The target is the PqqD family peptide modification chaperone from Candidatus Aenigmatarchaeota archaeon.

Target sequence: MLENKKPLLAKNLKIIEYVGILYATFDGERIWEIDRGTYAVMRMCDGKKTVKEIAKEIAEKIDSTVEDVLPTLERILTDLEKHKFITFL

Starting antibody Fv, numbered sequentially along each chain: VH: EVQLVESGGGLVQPGGSLRLSCAASGFTFSSSEMHWVRQAPGKGLEWVAGINIGDGSTYYADSVKGRFTISADTSKNTAYLQMNSLRAEDTAVYYCARAATVENLQLAYWGQGTLVTVSS VL: DIQMTQSPSSLSASVGDRVTITCRASQDIDIHLAWYQQKPGKAPKLLISWVIFLRSGVPSRFSGSGSGTDFTLTISSLQPEDFATYYCQQDYSLPLTFGQGTKVEIK

In silico complex, binder last:
């Protein structure tokens, strides 16, 4: 299950803010708009915490449960991996 | 099982007073942040007041400052809204709600509401 | 105070339609945005916390996104039980403020 993997943000990914909007890019030519919720998740992807541990931190801050947070978190992380913004260790 | 049950609503004349109660169960009341949100008939949601029960801090919307007082009684697990000098525009369903945490004030739990009608 | 402006005020849609509701904050509120669903005669129900996180029991057809001032709620395939009024709410600062609501009606 994905929940036991440790997501790590790609070290060559750059995050740029322009006129209040966040963008991700590797080379400055292709850019992707990043919403603020996704960016908060990306900042937690340190290669040390498991997906389940990240879900627990989020759940505690919003008075939710790991069970309720995991589906959204896993969907986001899967999409980030598809774009190569993270890898799973 | 978090439950919030409002009571104390009713019909009151302008200039009158009412006290609303919110009986709470299913969570640690003494460390919670409780809020009142109202909804006038056919209208949207308007935040009214909040209390951090743990430190006693209280907060009010400008529209109610000086007229409404929020309080809590931890021995009864109950929050209160004392409403004085009531006006017609205070007519609404009043909901009590519990914030997700003291740092994150999304309103995770709501009561069913109690109707306050201010009319001559 | 932070003003929250929703668009549209109402919309008509059919079962199966994709519905998008927008909410604009008068200043950057980072991730401090929640969405609520309210049906007639009922209390609001918290749907989404922190822009994107679905609350307990909320179906996966609901999703959220946002840029710090501009936020969206999307229902990917509208179901009969989704006809309701939706509110955004900021909790970046007091006073807590809500959008004026978006009523989603049957076409």
């Amino acid at each position: 299950m994905l929940e036991n993997k440790k997501p790590l943000l790609a070290k060559n990914l750059k995050i740029i803010e322009y006129v209040g909007i966040l963008y991700a890019t590797f080379d400055g030519e292709r850019i992707w708009e990043i919403d603020r919720g996704t960016y908060a998740v990306m900042r937690m992807c340190d290669g040390k915490k498991t997906v389940k541990e990240i879900a627990k931190e989020i759940a505690e801050k919003i008075d939710s449960t790991v069970e309720d947070v995991l589906p959204t978190l896993e969907r986001i992380l899967t999409d980030l991996e598809k774009h190569k913004f993270i890898t799973f260790l | 099982e978090v439950q919030l049950v409002e009571s104390g609503g009713g019909l009151v004349q302008p200039g009158g007073s009412l006290r609303l109660s919110c009986a709470a169960s299913g969570f640690t009341f003494s460390s919670s942040e409780m809020h009142w949100v109202r909804q006038a008939p056919g209208k949207g949601l308007e935040w009214v007041a909040g209390i951090n029960i743990g430190d006693g801090s209280t907060y009010y919307a400008d529209s109610v400052k000086g007229r409404f007082t929020i309080s809590a009684d931890t021995s009864k697990n109950t929050a209160y809204l004392q409403m004085n000098s009531l006006r017609a525009e205070d007519t609404a369903v009043y909901y009590c709600a519990r914030a997700a945490t003291v740092e994150n004030l999304q309103l995770a739990y709501w009561g069913q509401g109690t109707l306050v009608t201010v009319s001559s | 105070d932070i003003q929250m402006t929703q668009s549209p005020s109402s919309l008509s849609a059919s079962v199966g339609d994709r519905v998008t509701i927008t909410c604009r904050a008068s200043q950057d509120i980072d991730i401090h945005l929640a969405w609520y669903q309210q049906k007639p005669g009922k209390a609001p129900k918290l749907l989404i916390s922190w822009v994107i996180f679905l609350r307990s029991g909320v179906p996966s057809r609901f999703s959220g996104s946002g840029s710090g001032t501009d936020f969206t709620l999307t229902i990917s395939s509208l179901q009969p039980e989704d006809f309701a009024t939706y509110y955004c709410q900021q909790d970046y600062s007091l006073p807590l403020t809500f959008g004026q609501g978006t009523k989603v009606e049957i076409k």

All structures and binding effects described here, however plausible, are computed predictions rather than measurements.

## Design 1

VL I52H is predicted to weaken binding sharply relative to the starting design. The original CDR-L2 isoleucine rests against target G37 and I76, whereas the histidine variant cannot be placed reliably on the target. A polar ring probably suits this nonpolar helical surface poorly. The starting design remains the running best.

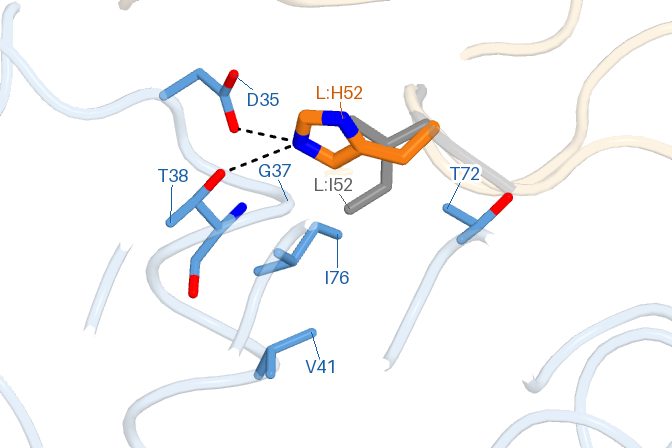
VL I52H near target G37, T72 and I76, with the old side chain gray, the new one orange and target residues blue. Dashes in these pictures mark polar contacts in a single prediction; a bond that most other predictions lack is treated as absent in the text.

## Design 2

VL I52L ranks about level with the running best and is not retained. Leucine meets target G37 and I76 just as isoleucine does, suggesting that the site tolerates different branching if the side chain stays aliphatic and similar in size.

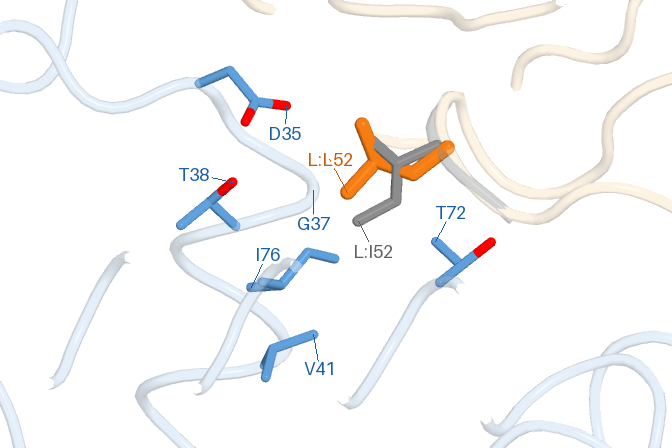
VL I52L with target G37, V41, T72 and I76.

## Design 3

Together, VL I29V, I31W and S93G come out ahead in the prediction. In CDR-L1, VL I31 lies against target R36, while the tryptophan spreads across target Y39, A40 and R43, plausibly covering more of the helix. VL positions 29 and 93 make no lasting target contact before or after.

Elsewhere, VH N104 settles against target K61, VH Y109 hydrogen-bonds to target D63, and VL V51 meets target G37. This comparison does not separate the three substitutions, and all are carried forward.

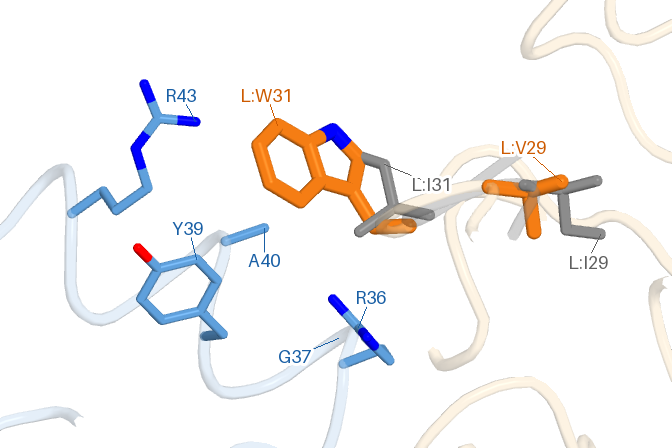
VL I31W and I29V beside target R36, Y39, A40 and R43.

## Design 4

VH Q106I is predicted to strengthen binding greatly and joins the running best. The CDR-H3 glutamine only grazes target I62, but isoleucine sits firmly against it, a pairing that probably shields nonpolar surface from water. Target D63 also gains a contact with VH A108 and a salt bridge with VL R55. The improvement comes despite the loss of hydrogen bonds from VH T101 and VL R55 to the target backbone at K61 and I62, respectively.

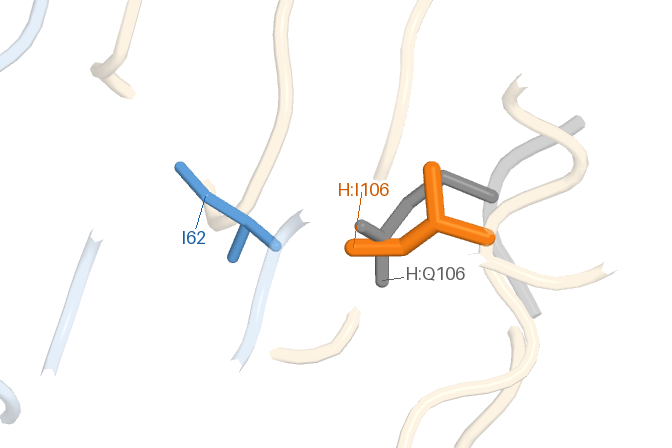
VH Q106I next to target I62.

## Design 5

The combination of VL D28Q, S49T and F53R ranks far worse and is discarded. In the running best, VL D28 forms a salt bridge with target R36 while lying near the like-charged target E17, and VL S49 touches target I62. VL F53 nestles among target V41, I58, I62, V69 and T72. The variant yields no trustworthy complex. Placing a charge in that largely hydrophobic patch is a likely cause, although the other substitutions may contribute.

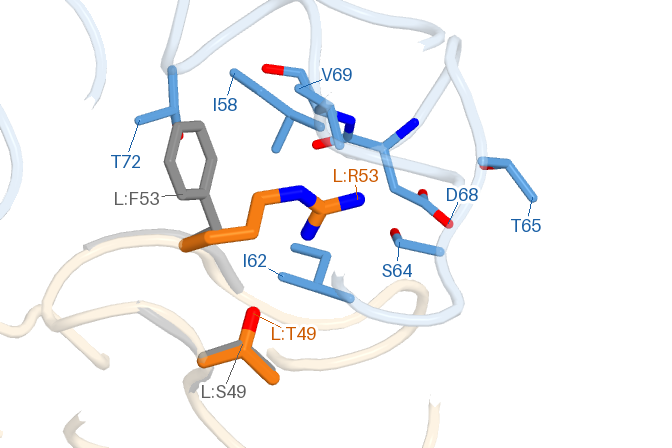
VL F53R and S49T, overlaid on the earlier design's pose, with target I58, I62, V69 and T72.

## Design 6

With VH A100V, VH Y109F and VL L54P, the antibody is predicted to bind worse. VH A100 touches target I62 and D63, but valine keeps only the latter. VH F109 stays against target D63 but lacks the hydroxyl for tyrosine's hydrogen bond, and VH T101 loses contact with target K61. VL position 54 merely trades a glancing contact with target D68 for one with T72. The CDR-H3 losses offer the likeliest explanation, and the running best stands.

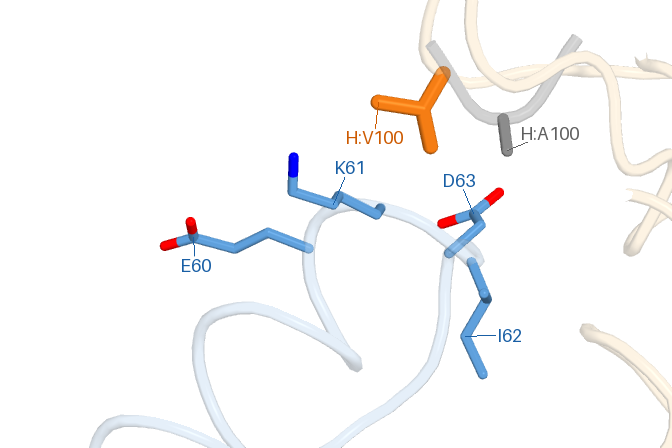
VH A100V alongside target E60, K61, I62 and D63.

## Design 7

The reversion VL W31I falls far behind in the prediction. Isoleucine contacts target R36 and G37 in place of Y39, A40 and R43. VH T101 and N104 also lose their packing with target K61, as does VH A108 with target D63. New hydrogen bonds from VL R55 and G68 to the target backbone evidently do not compensate. This isolates the value of the tryptophan, which is kept.

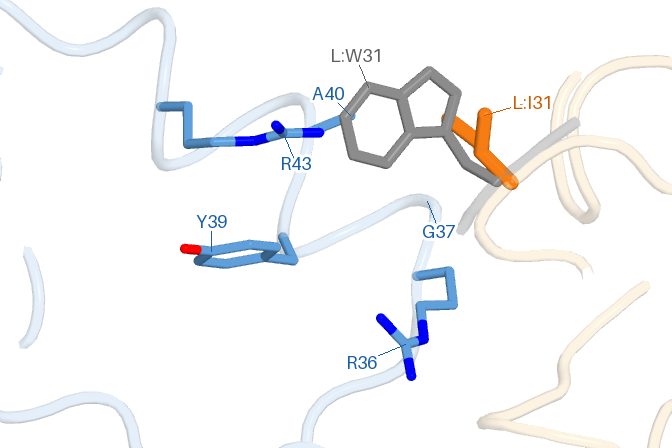
VL W31I with target R36, G37, Y39, A40 and R43.

## Design 8

Pairing VH I53V with VL L54P is predicted to strengthen binding, and both enter the running best. VH position 53, in CDR-H2, has no persistent target contact with either side chain. VL L54 brushes target D68, and the proline brushes target D68 and T72. These contacts do not explain the gain, and neither substitution can be credited alone.

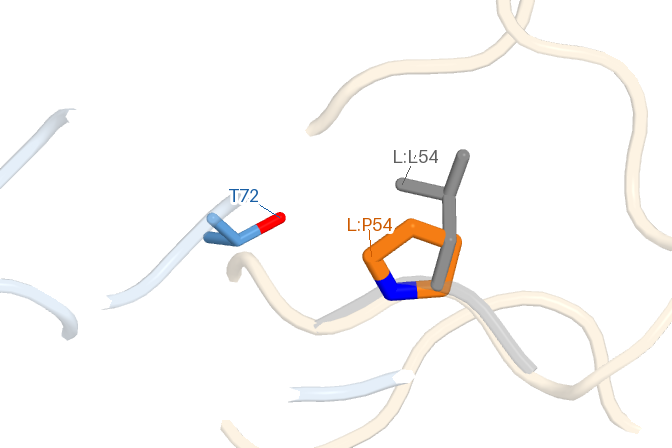
VL L54P near target T72.

## Design 9

A design carrying VH I106T, VH Y109L and VL W31F is predicted to bind much worse and is set aside. VH position 106 disengages from target I62, and VH position 109 from target D63. The smaller ring of VL F31 retains target A40 and R43 but misses Y39. Although new contacts appear, including a salt bridge from VL D30 to target R43, each substitution gives up packing, so any may share in the decline.

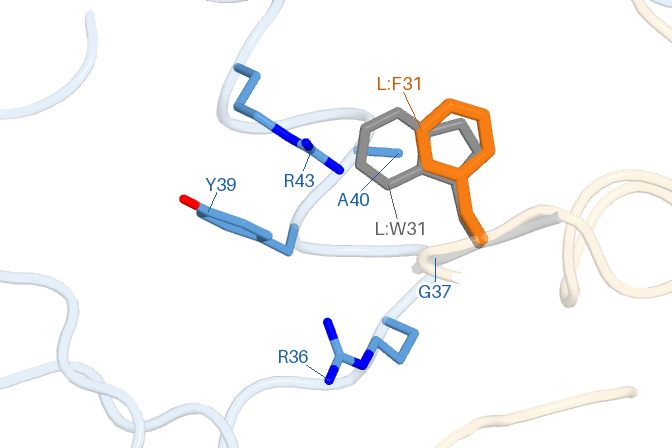
VL W31F beside target Y39, A40 and R43.

## Design 10

VL W31I, now made in the background of design 8, again ranks far worse. Isoleucine reaches only target G37, leaving the surface at target Y39, A40 and R43, and the same CDR-H3 contacts disappear as in design 7. The repetition suggests that tryptophan also helps seat the Fv as a whole. VL W31 stays.

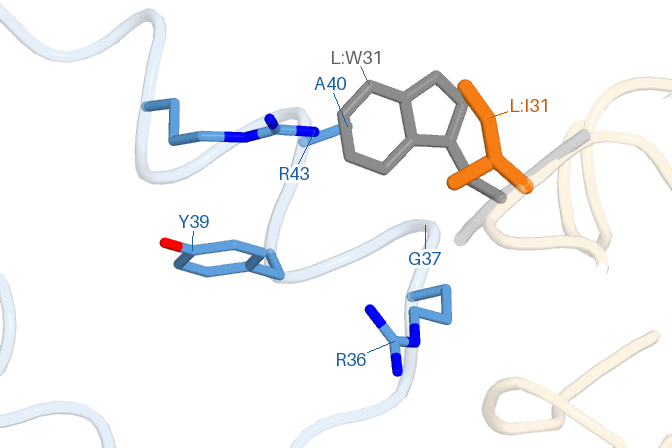
VL W31I near target G37, Y39, A40 and R43.

## Design 11

Combining VH S57D with VL W31I and P54L is predicted to weaken binding substantially, so none is adopted. VL position 31 shifts from target Y39, A40 and R43 to R36 and G37, and CDR-H3 loses packing with target K61 and I62. VH position 57 has no stable target contact, and VL position 54 remains marginal. Given designs 7 and 10, removal of the tryptophan could suffice to explain the result.

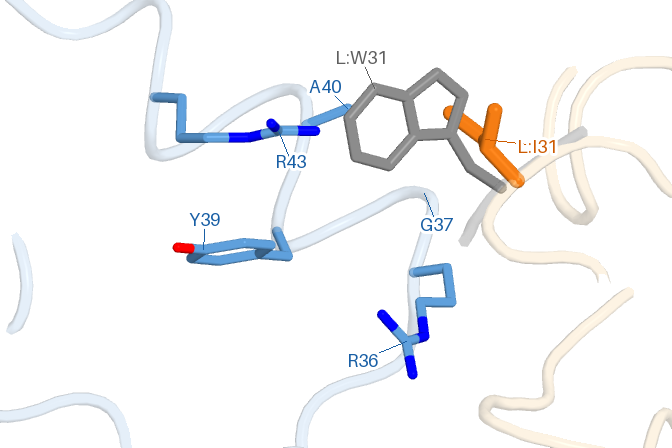
VL W31I alongside target R36, G37, Y39 and R43.

## Design 12

VH S57D, VH I106E and VL G93S together come out far behind in the prediction and are dropped. Of these positions, only VH 106 engages the target, and glutamate there scarcely reaches target I62. VL F53 also loses target I62, while target D63 loses its contact with VH A108 and its salt bridge with VL R55. A carboxylate is probably a poor partner for this hydrophobic spot, despite added hydrogen bonds to the nearby target backbone.

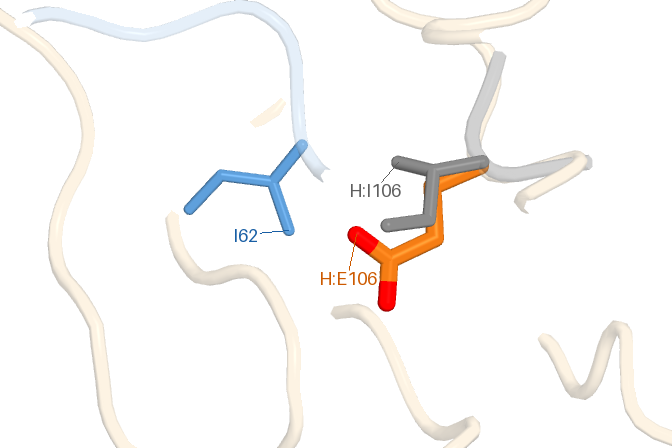
VH I106E with target I62.

## Design 13

VH Y109K with VL D30R ranks worse, leaving the running best unchanged. Lysine might be expected to pair with target D63, yet it forms no lasting contact, and the tyrosine's hydrogen bond and packing are gone. VL D30R removes a salt bridge to target R36 and brings a positive charge near target R43. Either change could account for the setback.

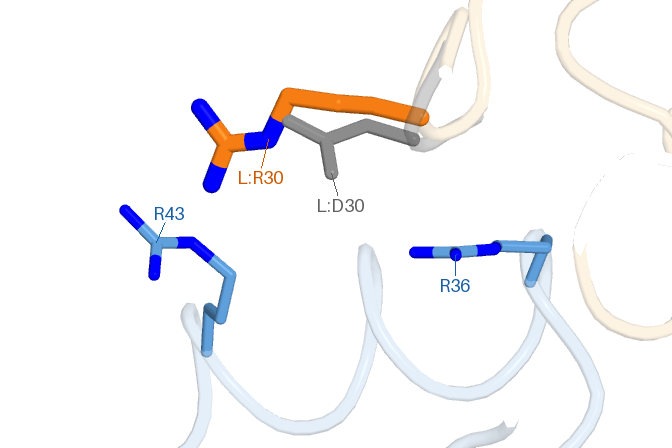
VL D30R near target R36 and R43.

## Design 14

The VL substitutions W31I, H32R and V51I give a design that is predicted to bind far worse and is not kept. Of the tryptophan's partners, VL I31 retains only target A40. VL position 51 moves from target G37 to R36, and VL position 32 has no regular contact in either form. Target R36 loses its interactions with VL D30 and F71, and VL F53 loses target V41. Because VL W31I is costly alone, the effects of the other two remain uncertain.

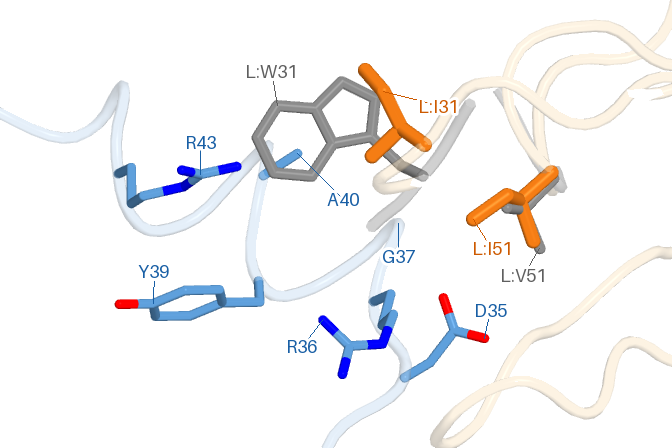
VL W31I and V51I with target R36, G37, Y39, A40 and R43.

## Design 15

On its own, VL F53H is predicted to weaken binding greatly. Histidine keeps contact with target I62 and T72 and forms hydrogen bonds to target D68 and T72, but it gives up the hydrophobic target residues V41, I58 and V69. Among other shifts, VH Y109 loses its hydrogen bond to target D63. The new polar interactions apparently cannot replace nonpolar burial, and phenylalanine is retained.

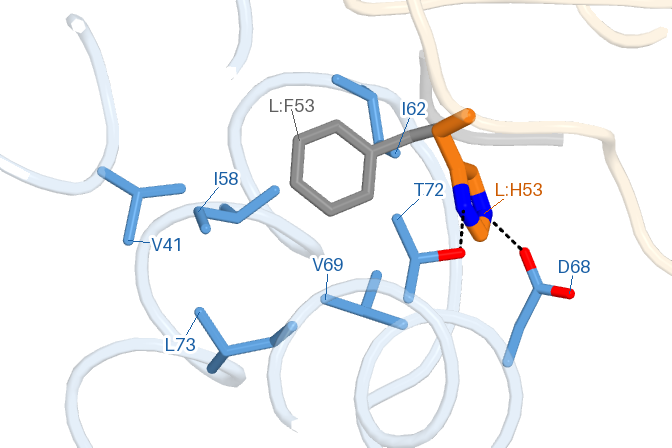
VL F53H among target V41, I58, I62, D68, V69 and T72.

## Design 16

VH I106Y plus VL F53K ranks much worse and is rejected. Both original side chains bear on target I62, with VL F53 also covering the adjoining hydrophobic patch. No dependable arrangement emerges for the variant, so its contacts are unknown. The result fits the other polar replacements of VL F53, but leaves open whether VH position 106 tolerates tyrosine.

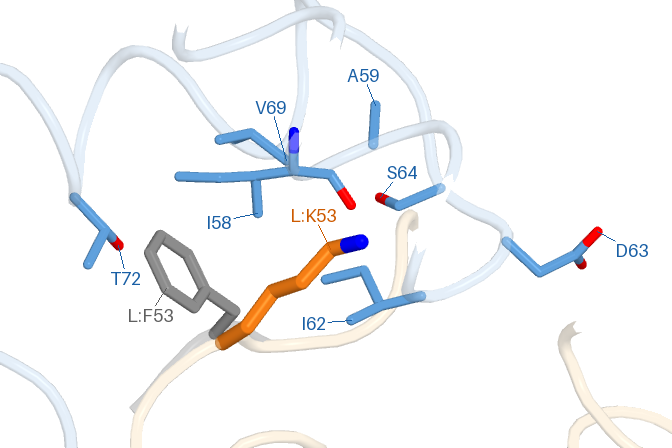
VL F53K, superimposed on the earlier design's pose, with target I58, I62, V69 and T72.

## Design 17

With VH A100N and VL D28L, the design comes out behind in the prediction, and neither is carried forward. VH N100 hydrogen-bonds to the backbone of target E60 and touches target D63, but loses alanine's contact with target I62. VL L28 rests on target G20, ending both the like-charge approach to target E17 and the salt bridge to target R36. Although VH E103 gains a salt bridge to target K61, target D63 loses its hydrogen bond with VH Y109 and salt bridge with VL R55. The losses seem to outweigh the gains.

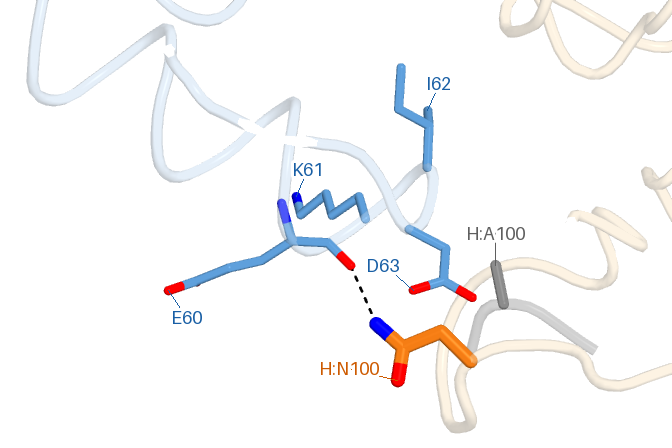
VH A100N beside target E60, K61, I62 and D63.

## Design 18

The variant with VH Y109N and VL F53Q is predicted to bind far worse, and the running best holds. It removes the aromatic rings that meet target D63 and the hydrophobic patch around target I58 and V69, and its position on the target is unresolved. Smaller, polar amides probably cannot reproduce that packing, though their separate effects are unknown.

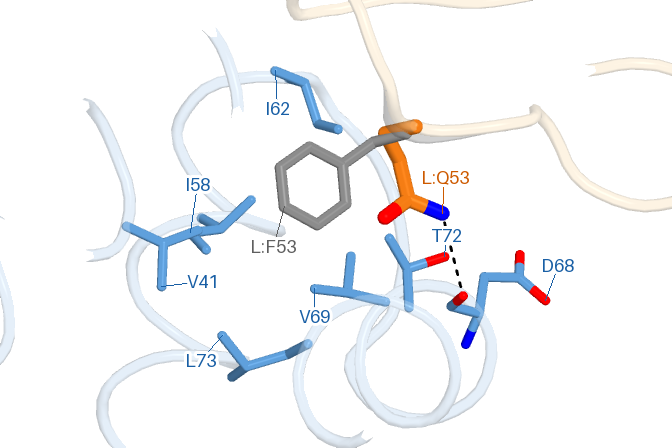
VL F53Q with target V41, I58, I62, V69 and T72.

## Overall best design

Design 8 is the best overall and ranks far better than the start, with a confidently predicted interface. It carries VH I53V and Q106I, and VL I29V, I31W, L54P and S93G.

Its sequence is: VH: EVQLVESGGGLVQPGGSLRLSCAASGFTFSSSEMHWVRQAPGKGLEWVAGINVGDGSTYYADSVKGRFTISADTSKNTAYLQMNSLRAEDTAVYYCARAATVENLILAYWGQGTLVTVSS VL: DIQMTQSPSSLSASVGDRVTITCRASQDVDWHLAWYQQKPGKAPKLLISWVIFPRSGVPSRFSGSGSGTDFTLTISSLQPEDFATYYCQQDYGLPLTFGQGTKVEIK

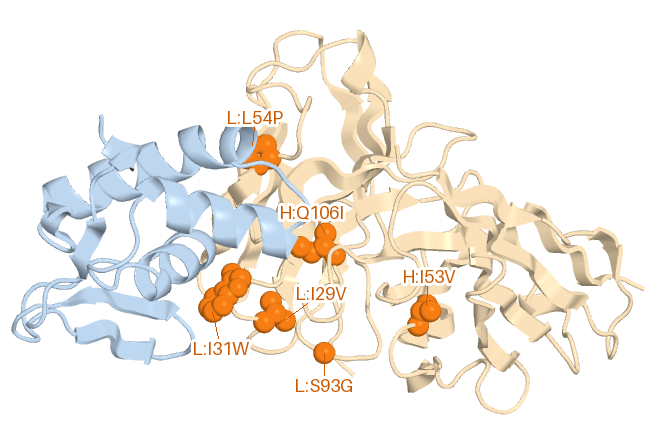
The whole final complex, with the target pale blue, the binder pale orange and side chains that differ from the start as orange spheres.

## What the predictions favor

The predictions favor hydrophobic coverage of the target's helices. Single substitutions give the clearest evidence: tryptophan at VL 31 against target Y39, A40 and R43; isoleucine at VH 106 against target I62; phenylalanine at VL 53 among target V41, I58, I62, V69 and T72; and isoleucine or leucine at VL 52 against target G37 and I76. VL W50, never varied, extends this surface over target M44, I58, K61 and I62.

Around this core, the preferred design has complementary polar groups. VL D28 and D30 pair with target R36, while VH R98, VH Y109 and VL R55 engage target D63, and the small VH A100 fits beside target I62. Support for these choices is less direct, since they are changed only in combinations or not at all. The retained substitutions at VH 53 and VL 29, 54 and 93 have no established individual benefit.

The predictions argue against polar or charged residues at VL 52, VL 53 and VH 106, against a smaller side chain at VL 31, and, more tentatively, against a positive charge at VL 30 or loss of tyrosine at VH 109. On this target, extra hydrogen bonds do not appear to repay lost hydrophobic packing.